The starting design is a 63-residue minibinder whose three helices lie against a largely hydrophobic patch of strands and loops on its target, an MD-2-related lipid-recognition domain-containing protein from flowering plants (Mesangiospermae). All structures and binding outcomes here are predictions, with no measured affinities behind them.

Target sequence: MTFAEKGADYPVKVSGVNMSPYPIERGKPATFDISATTGDQISKGKLVIDVNYFFLHVHHGVYDLCEETSCPVYVGDFVLSHQQTLPSFTPPGSYTLTMQMIGEDGKQLTCITFGFSIGFVPVADN

Starting binder: SQDSPKEEIFWLRRMVGIADLVANDPAMRARIEAKMGKERADGVQEYLRDLKVDAEAALKKLQ

Backbone model:
Amino acid sequence: MTFAEKGADYPVKVSGVNMSPYPIERGKPATFDISATTGDQISKGKLVIDVNYFFLHVHHGVYDLCEETSCPVYVGDFVLSHQQTLPSFTPPGSYTLTMQMIGEDGKQLTCITFGFSIGFVPVADN
Amino acid sequence: SQDSPKEEIFWLRRMVGIADLVANDPAMRARIEAKMGKERADGVQEYLRDLKVDAEAALKKLQ
């Protein structure tokens, strides 16, 4: 799926974003897989997730990076996986997710944004 | 994941606020309409209005 970097010259280069299942459904688990390459070993860090509903900020989460991938992350390719279940009351519309990786020294390793949509009808019948 | 009663109250109140903003703020409505068109924007507004009713009822039970 399409994603955008919010800056340049990050030590972690994201190559892909995958959302499973797609489309994401309210009330059911969804997995966000981030494919990336790091030029430096990453021993510890944080995953920071912010979500906007259209232009309203509706979620901020800070997660242990090492629960989202295997640490230490050695130089080269890796995958970061984050699982989330949206509340069953999640309103229909357009959502934008901003994901940051923050290293143990507080430096921003990457920052990407990507979108998803929630439909009007609960998908349990369809 | 299971939320605590305080986290549930927080989300319910946020839901009410979003519904009110979409119902009452022309700039918010205009942005939604630009993204998805008039018919779908009406649908969002109706969904949020109904959700607000449910959220307010749930908040009353948690008091």
């Amino acid at each position: 799926m399409t994603f955008a970097e919010k800056g340049a010259d990050y030590p972690v280069k994201v190559s892909g974003v995958n959302m499973s299942p797609y489309p994401i459904e309210r009330g059911k688990p969804a997995t966000f897989d981030i494919s990336a390459t790091t030029g430096d070993q990453i021993s510890k860090g944080k995953l920071v997730i912010d979500v906007n509903y259209f232009f309203l900020h509706v979620h901020h989460g800070v997660y242990d990076l090492c629960e989202e991938t295997s640490c230490p992350v050695y130089v080269g390719d890796f995958v970061l996986s984050h699982q989330q279940t949206l509340p069953s009351f999640t309103p229909p519309g357009s959502y934008t997710l901003t994901m940051q990786m923050i290293g143990e020294d507080g430096k921003q390793l990457t920052c990407i944004t990507f979108g998803f949509s929630i439909g009007f009808v609960p998908v349990a019948d369809n | 994941s299971q939320d605590s009663p305080k986290e549930e109250i927080f989300w319910l109140r946020r839901m009410v606020g979003i519904a009110d903003l979409v119902a009452n703020d022309p700039a918010m409505r205009a942005r939604i309409e630009a993204k998805m068109g008039k018919e779908r924007a009406d649908g969002v507004q109706e969904y949020l209005r109904d959700l607000k009713v449910d959220a307010e009822a749930a908040l009353k039970k948690l008091q």

From helix 1, Arg14 hydrogen-bonds to the backbone of target Val58, Met15 rests on target Phe89 and Pro91, and Ile18 and Leu21 meet target Leu56. Helix 2 covers the target's Phe54 and Phe55, while helix 3 runs along its Phe89, Pro91, Pro92 and Phe120. Replacements are always in the binder. Each mutant is made from and compared with the reference, the best design up to that point.

With R31I and Y47I, predicted binding is greatly reduced. In the reference, Arg31 leans on target Phe55 and Tyr47 covers target Pro91 and Pro92. Aromatic rings sit well against prolines, and the shorter, branched isoleucine may fail to fill either role, but the mutant cannot be placed reliably enough to tell.

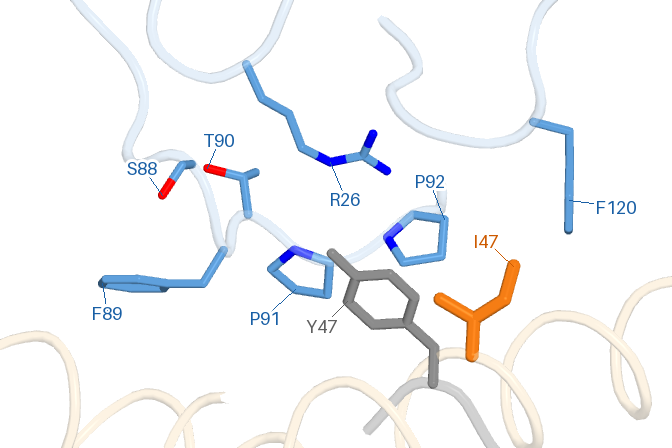
Y47I near target Pro91 and Pro92, with the old side chain in gray, the new one in orange and target residues in blue. Only one of the repeated predictions is pictured each time, with dashes for its possible hydrogen bonds; the text goes by what most predictions agree on, which may be fewer bonds.

The mutant carrying D3F and M15F is expected to be a stronger binder. Asp3 has no steady partner, whereas Phe3 reaches target Leu86 and Pro87. Phe15 keeps methionine's contacts with target Phe89 and Pro91, and binder Tyr47 gains a hydrogen bond to the Phe89 backbone. Either new ring could help by burying nonpolar surface. Both carry forward in the new reference.

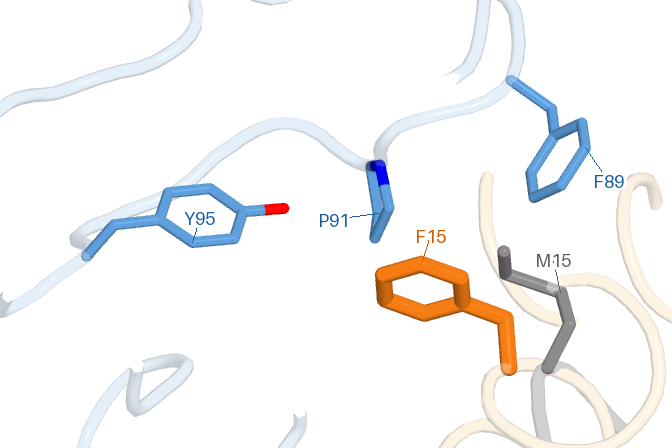
M15F beside target Phe89, Pro91 and Tyr95.

Pairing F15M with M36N makes predicted affinity fall sharply, and no trustworthy complex emerges. The replacements remove the ring facing target Phe89 and Pro91 and put a polar amide where Met36 touches target Phe54. Since the starting design accommodates Met15, suspicion falls on Asn36, although its effect is not isolated.

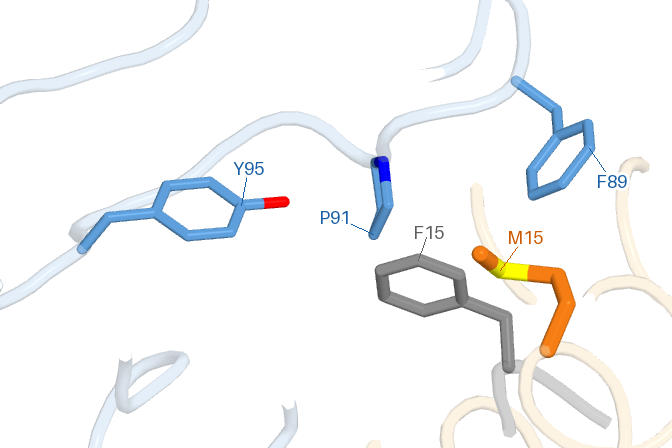
F15M with target Phe89, Pro91 and Tyr95.

L21M together with L48V ranks far worse. The reference sets Leu21 against target Leu56 and Leu48 against target Pro91. Valine may be too short to reach the proline, and methionine is more flexible than leucine, but these remain guesses because the mutant's position on the target is uncertain.

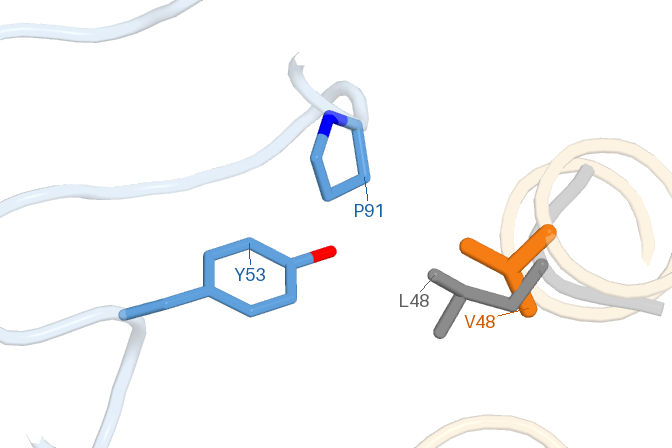
L48V near target Tyr53 and Pro91.

Y47W and L51M give a mutant that is much less likely to bind, by the model. Trp47 spreads over target residues 89 to 92 and Phe120, exchanging tyrosine's hydrogen bond to the Phe89 backbone for one to the Phe120 backbone. Met51 loses leucine's contact with Phe89, and binder Phe3 leaves target Leu86. The wider footprint of tryptophan apparently does not make up for what is lost.

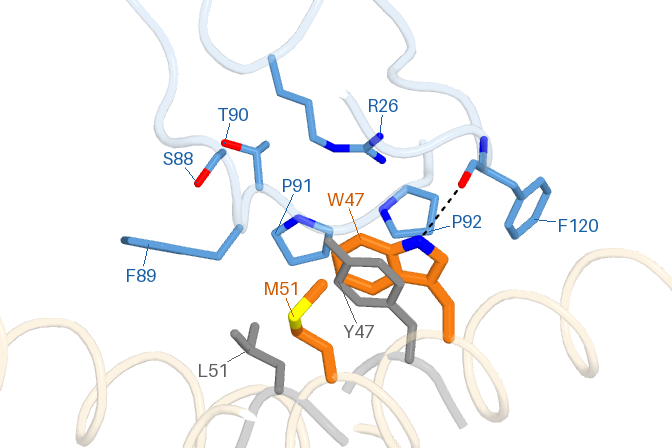
Y47W and L51M along target residues Ser88 to Pro92 and Phe120.

Predicted affinity falls steeply with L12M and V44F. Leu12 normally touches target Phe89, and Val44 sits against target Pro92 and Phe120. A phenyl ring could overcrowd the valine's site, though without a dependable structure the methionine cannot be excluded as a cause.

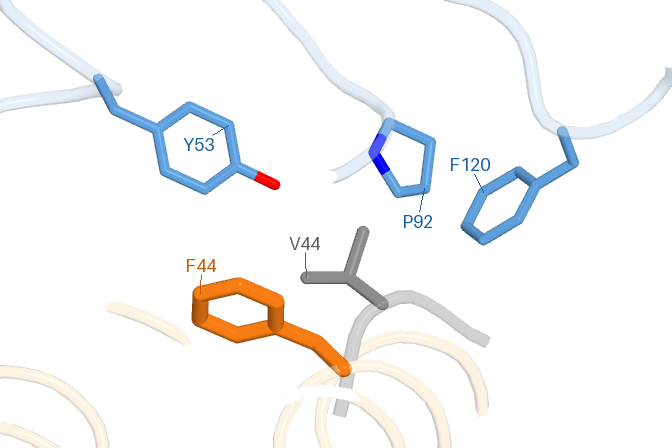
V44F near target Tyr53, Pro92 and Phe120.

When F3L and F15V are combined, predicted binding is reduced. Leu3 touches target Phe89 instead of Leu86 and Pro87, while Val15 keeps Phe89 but no longer reaches Pro91. Helix 3 also loses contacts, including the hydrogen bond from Tyr47. Both new side chains are still hydrophobic, which suggests that size and shape matter at one or both positions.

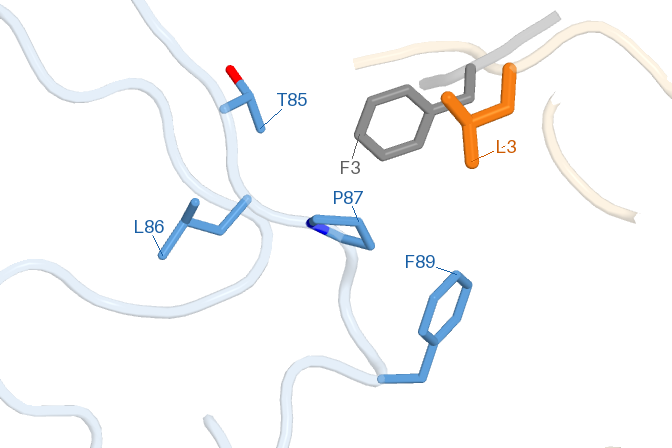
F3L beside target Leu86, Pro87 and Phe89.

With M36V and V44S, predicted affinity rises sharply. Val36 preserves the contact with target Phe54. Ser44 trades valine's nonpolar contacts with target Pro92 and Phe120 for a hydrogen bond to the Pro92 backbone, a reminder that even a hydrophobic loop offers polar backbone atoms. Binder Ser1 also gains hydrogen bonds to target Gln83 and Gln84, while Ile18 leaves target Val58 and Lys35 leaves target Phe54. The new bonds plausibly contribute, but credit belongs to the pair of replacements, and this mutant becomes the reference.

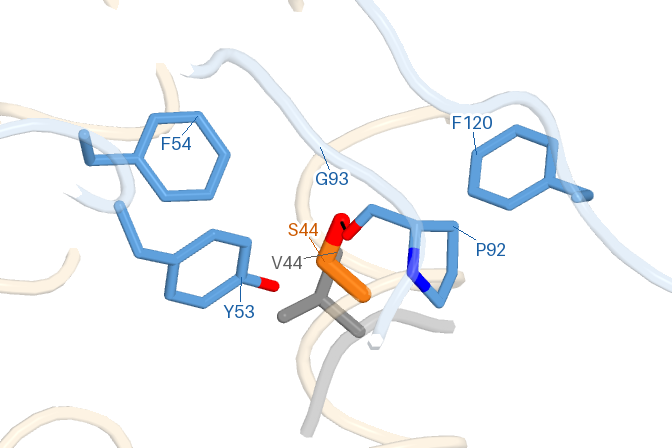
V44S among target Phe54, Pro92, Gly93 and Phe120.

The R14E and G43W mutant is expected to be a much weaker binder. Glu14 still touches target Val58 but lacks the hydrogen bond that Arg14 now makes to the backbone of target His57, consistent with a carboxylate being unable to donate one. Trp43 rests on target Pro92, which glycine only grazes, and Ser1 loses its bonds to target Gln83 and Gln84. The missing hydrogen bonds may outweigh the added packing.

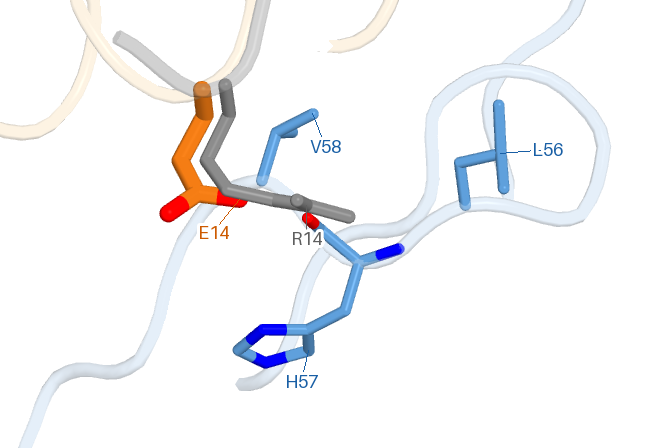
R14E alongside target Leu56, His57 and Val58.

F15R with R31E ranks far worse, and the model settles on no clear binding mode. In the current reference, Phe15 nestles among target Tyr53, Val58 and Pro91, where burying a charge would probably be costly. Glutamate may also suit the ring of target Phe55 less well than Arg31 does.

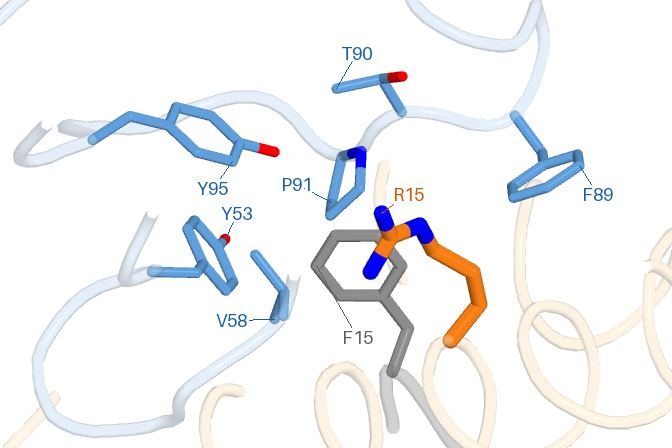
F15R among target Tyr53, Val58, Phe89 and Pro91.

Predicted binding is strongly reduced by W11Q and R40G. Trp11 contacts target Val58, His59, Leu86, Pro87 and Phe89 and hydrogen-bonds to His59, while Arg40 lies against target Phe120. The mutant's placement is unreliable, but a polar glutamine seems a poor match for that mostly nonpolar site, and glycine has no side chain to offer Phe120.

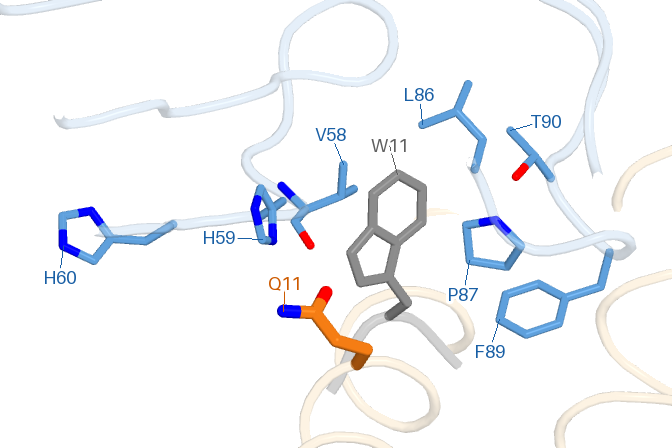
W11Q, laid onto the reference pose, near target Val58, His59, Leu86, Pro87 and Phe89.

S44W and Y47R leave the design far less likely to bind, by the model. They replace the residues that hydrogen-bond to the target backbone at Pro92 and Phe89. No convincing complex is available to inspect, but tryptophan may not fit where serine does, and arginine lacks the ring that Tyr47 lays along this loop.

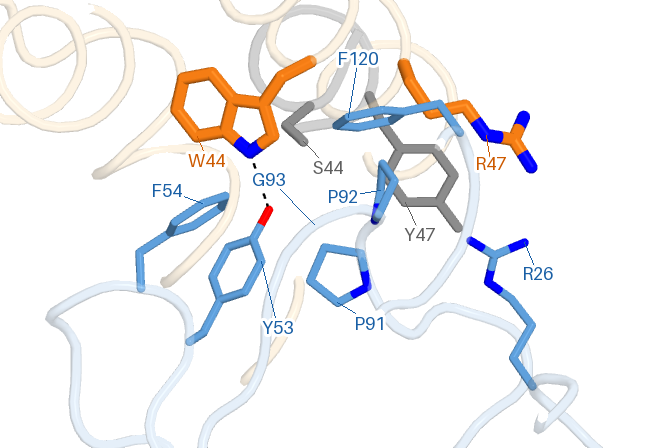
S44W and Y47R near target Phe54, Pro91, Pro92 and Phe120.

For K35W plus S44F, predicted affinity falls a long way, and the binding geometry is unresolved. In the reference, Lys35 touches target Ser94 and Ser44 bonds to target Pro92, which a phenylalanine side chain cannot do. A large ring at position 44 again accompanies a large loss, suggesting limited room, although a second replacement is present each time.

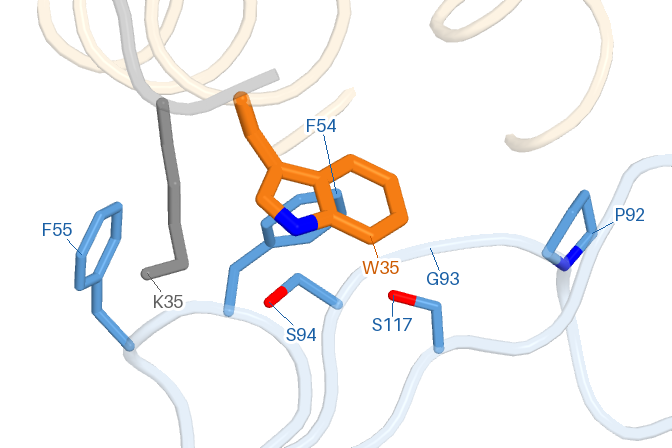
K35W, laid onto the reference pose, near target Phe54, Phe55 and Ser94.

Combining F15M and R40G gives a mutant that ranks worse. Met15 retains the contacts with target Tyr53, Val58 and Pro91, but Gly40 only brushes target Phe120. Binder Trp11 loses its bond to target His59 and its contact with Leu86, and Met28 leaves target Leu56. The setback is milder than when R40G accompanies W11Q, which hints that glutamine is responsible for part of that earlier loss.

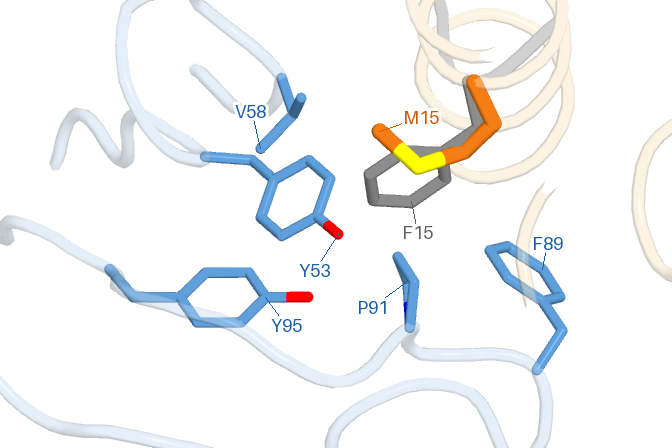
F15M among target Tyr53, Val58, Pro91 and Tyr95.

L51W alone greatly reduces predicted binding. Leu51 touches target Phe89, whereas Trp51 hydrogen-bonds to its backbone and rests on Pro91 and Pro92. The binder shifts, picking up contacts with target Phe89 and Leu56 but losing the hydrogen bonds from Ser1. The bulky ring seems to gain its local interactions at the expense of the overall fit.

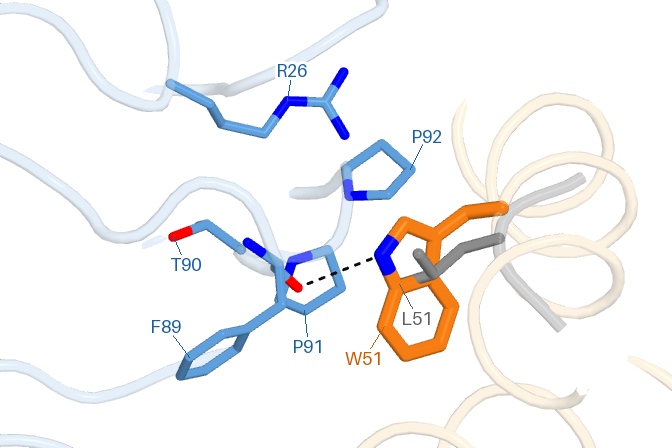
L51W near target Phe89, Pro91 and Pro92, with the reference binder laid onto the mutant's pose.

A much weaker binder is expected from L21F and K35R. Phe21 meets target Leu56 just as leucine does, and Arg35 lies on target Phe55 instead of Ser94. Binder Glu8 gains target Phe89, while Met28 loses target Leu56 and Ser1 gives up a bond to target Gln84. These modest changes do not readily explain so large a drop.

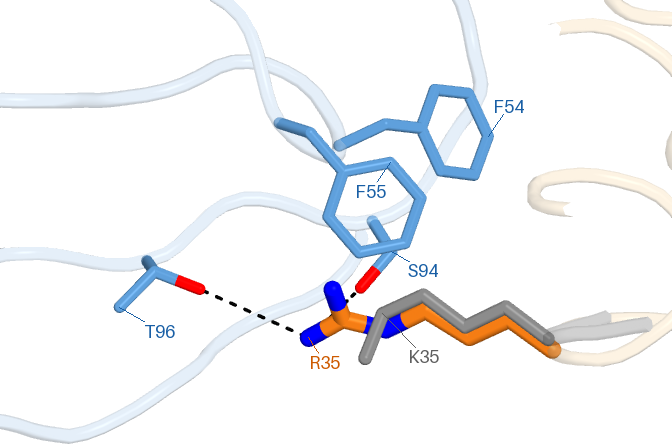
K35R beside target Phe54, Phe55 and Ser94.

With W11M alone, predicted binding is improved. Met11 keeps target His59, Pro87 and Phe89 but gives up Val58, Leu86 and the His59 hydrogen bond. Elsewhere, binder Glu8 gains target Phe89 and Ser44 gains target Phe54, while Ser1 loses a bond to target Gln84. The contacts offer no obvious reason for the gain. Perhaps a flexible side chain lets the binder settle better, provided it is nonpolar, as glutamine is not. The replacement is kept.

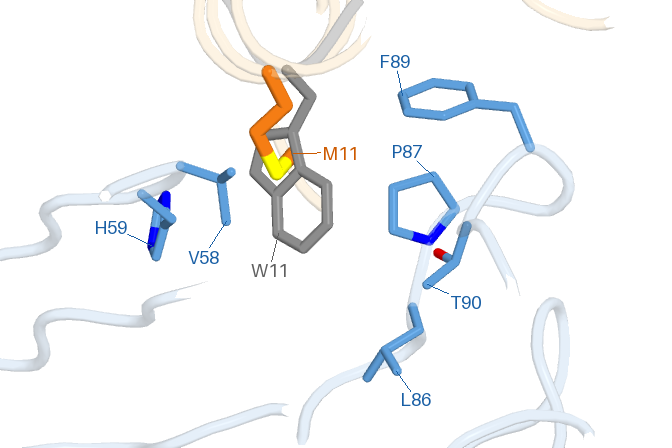
W11M near target His59, Pro87 and Phe89.

This mutant is the best of the series. It carries D3F, W11M, M15F, M36V and V44S, and ranks far better than the starting design.

Final binder: SQFSPKEEIFMLRRFVGIADLVANDPAMRARIEAKVGKERADGSQEYLRDLKVDAEAALKKLQ

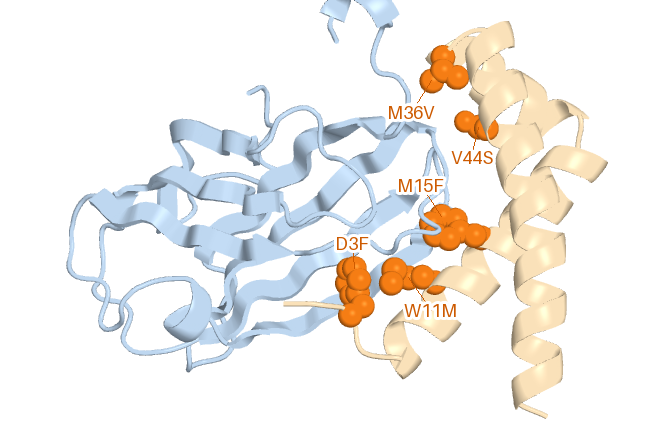
The final complex, with the target in pale blue, the binder in pale orange and side chains that differ from the start as orange spheres.

The predictions favor a binder that covers the target's Tyr53 to Val58 stretch and its Pro87 to Pro92 loop with nonpolar side chains of suitable size. Binder Phe15 bridges the two regions, supported by Leu12, Ile18, Leu21 and Leu48. Phe3 and Met11 meet target His59 and Pro87, and a hydrophobic residue such as valine at position 36 faces target Phe54. The long side chains of Arg31 and Arg40 lie against target Phe55 and Phe120.

Around this packing, the favored designs hydrogen-bond to the target's backbone: Arg14 to His57, Tyr47 to Phe89, a small Ser44 to Pro92, and Ser1 to the segment from Gln83 to Thr85.

The cleanest lessons, from single replacements, are to prefer methionine over tryptophan at binder position 11 and to avoid tryptophan at 51. The paired replacements argue more tentatively against large rings at 44, polar or charged residues at 11, 15 and 36, smaller side chains at 15, 40 and 48, and giving up Arg14 or Tyr47. An added local contact is worth little in these predictions if the rest of the interface loosens.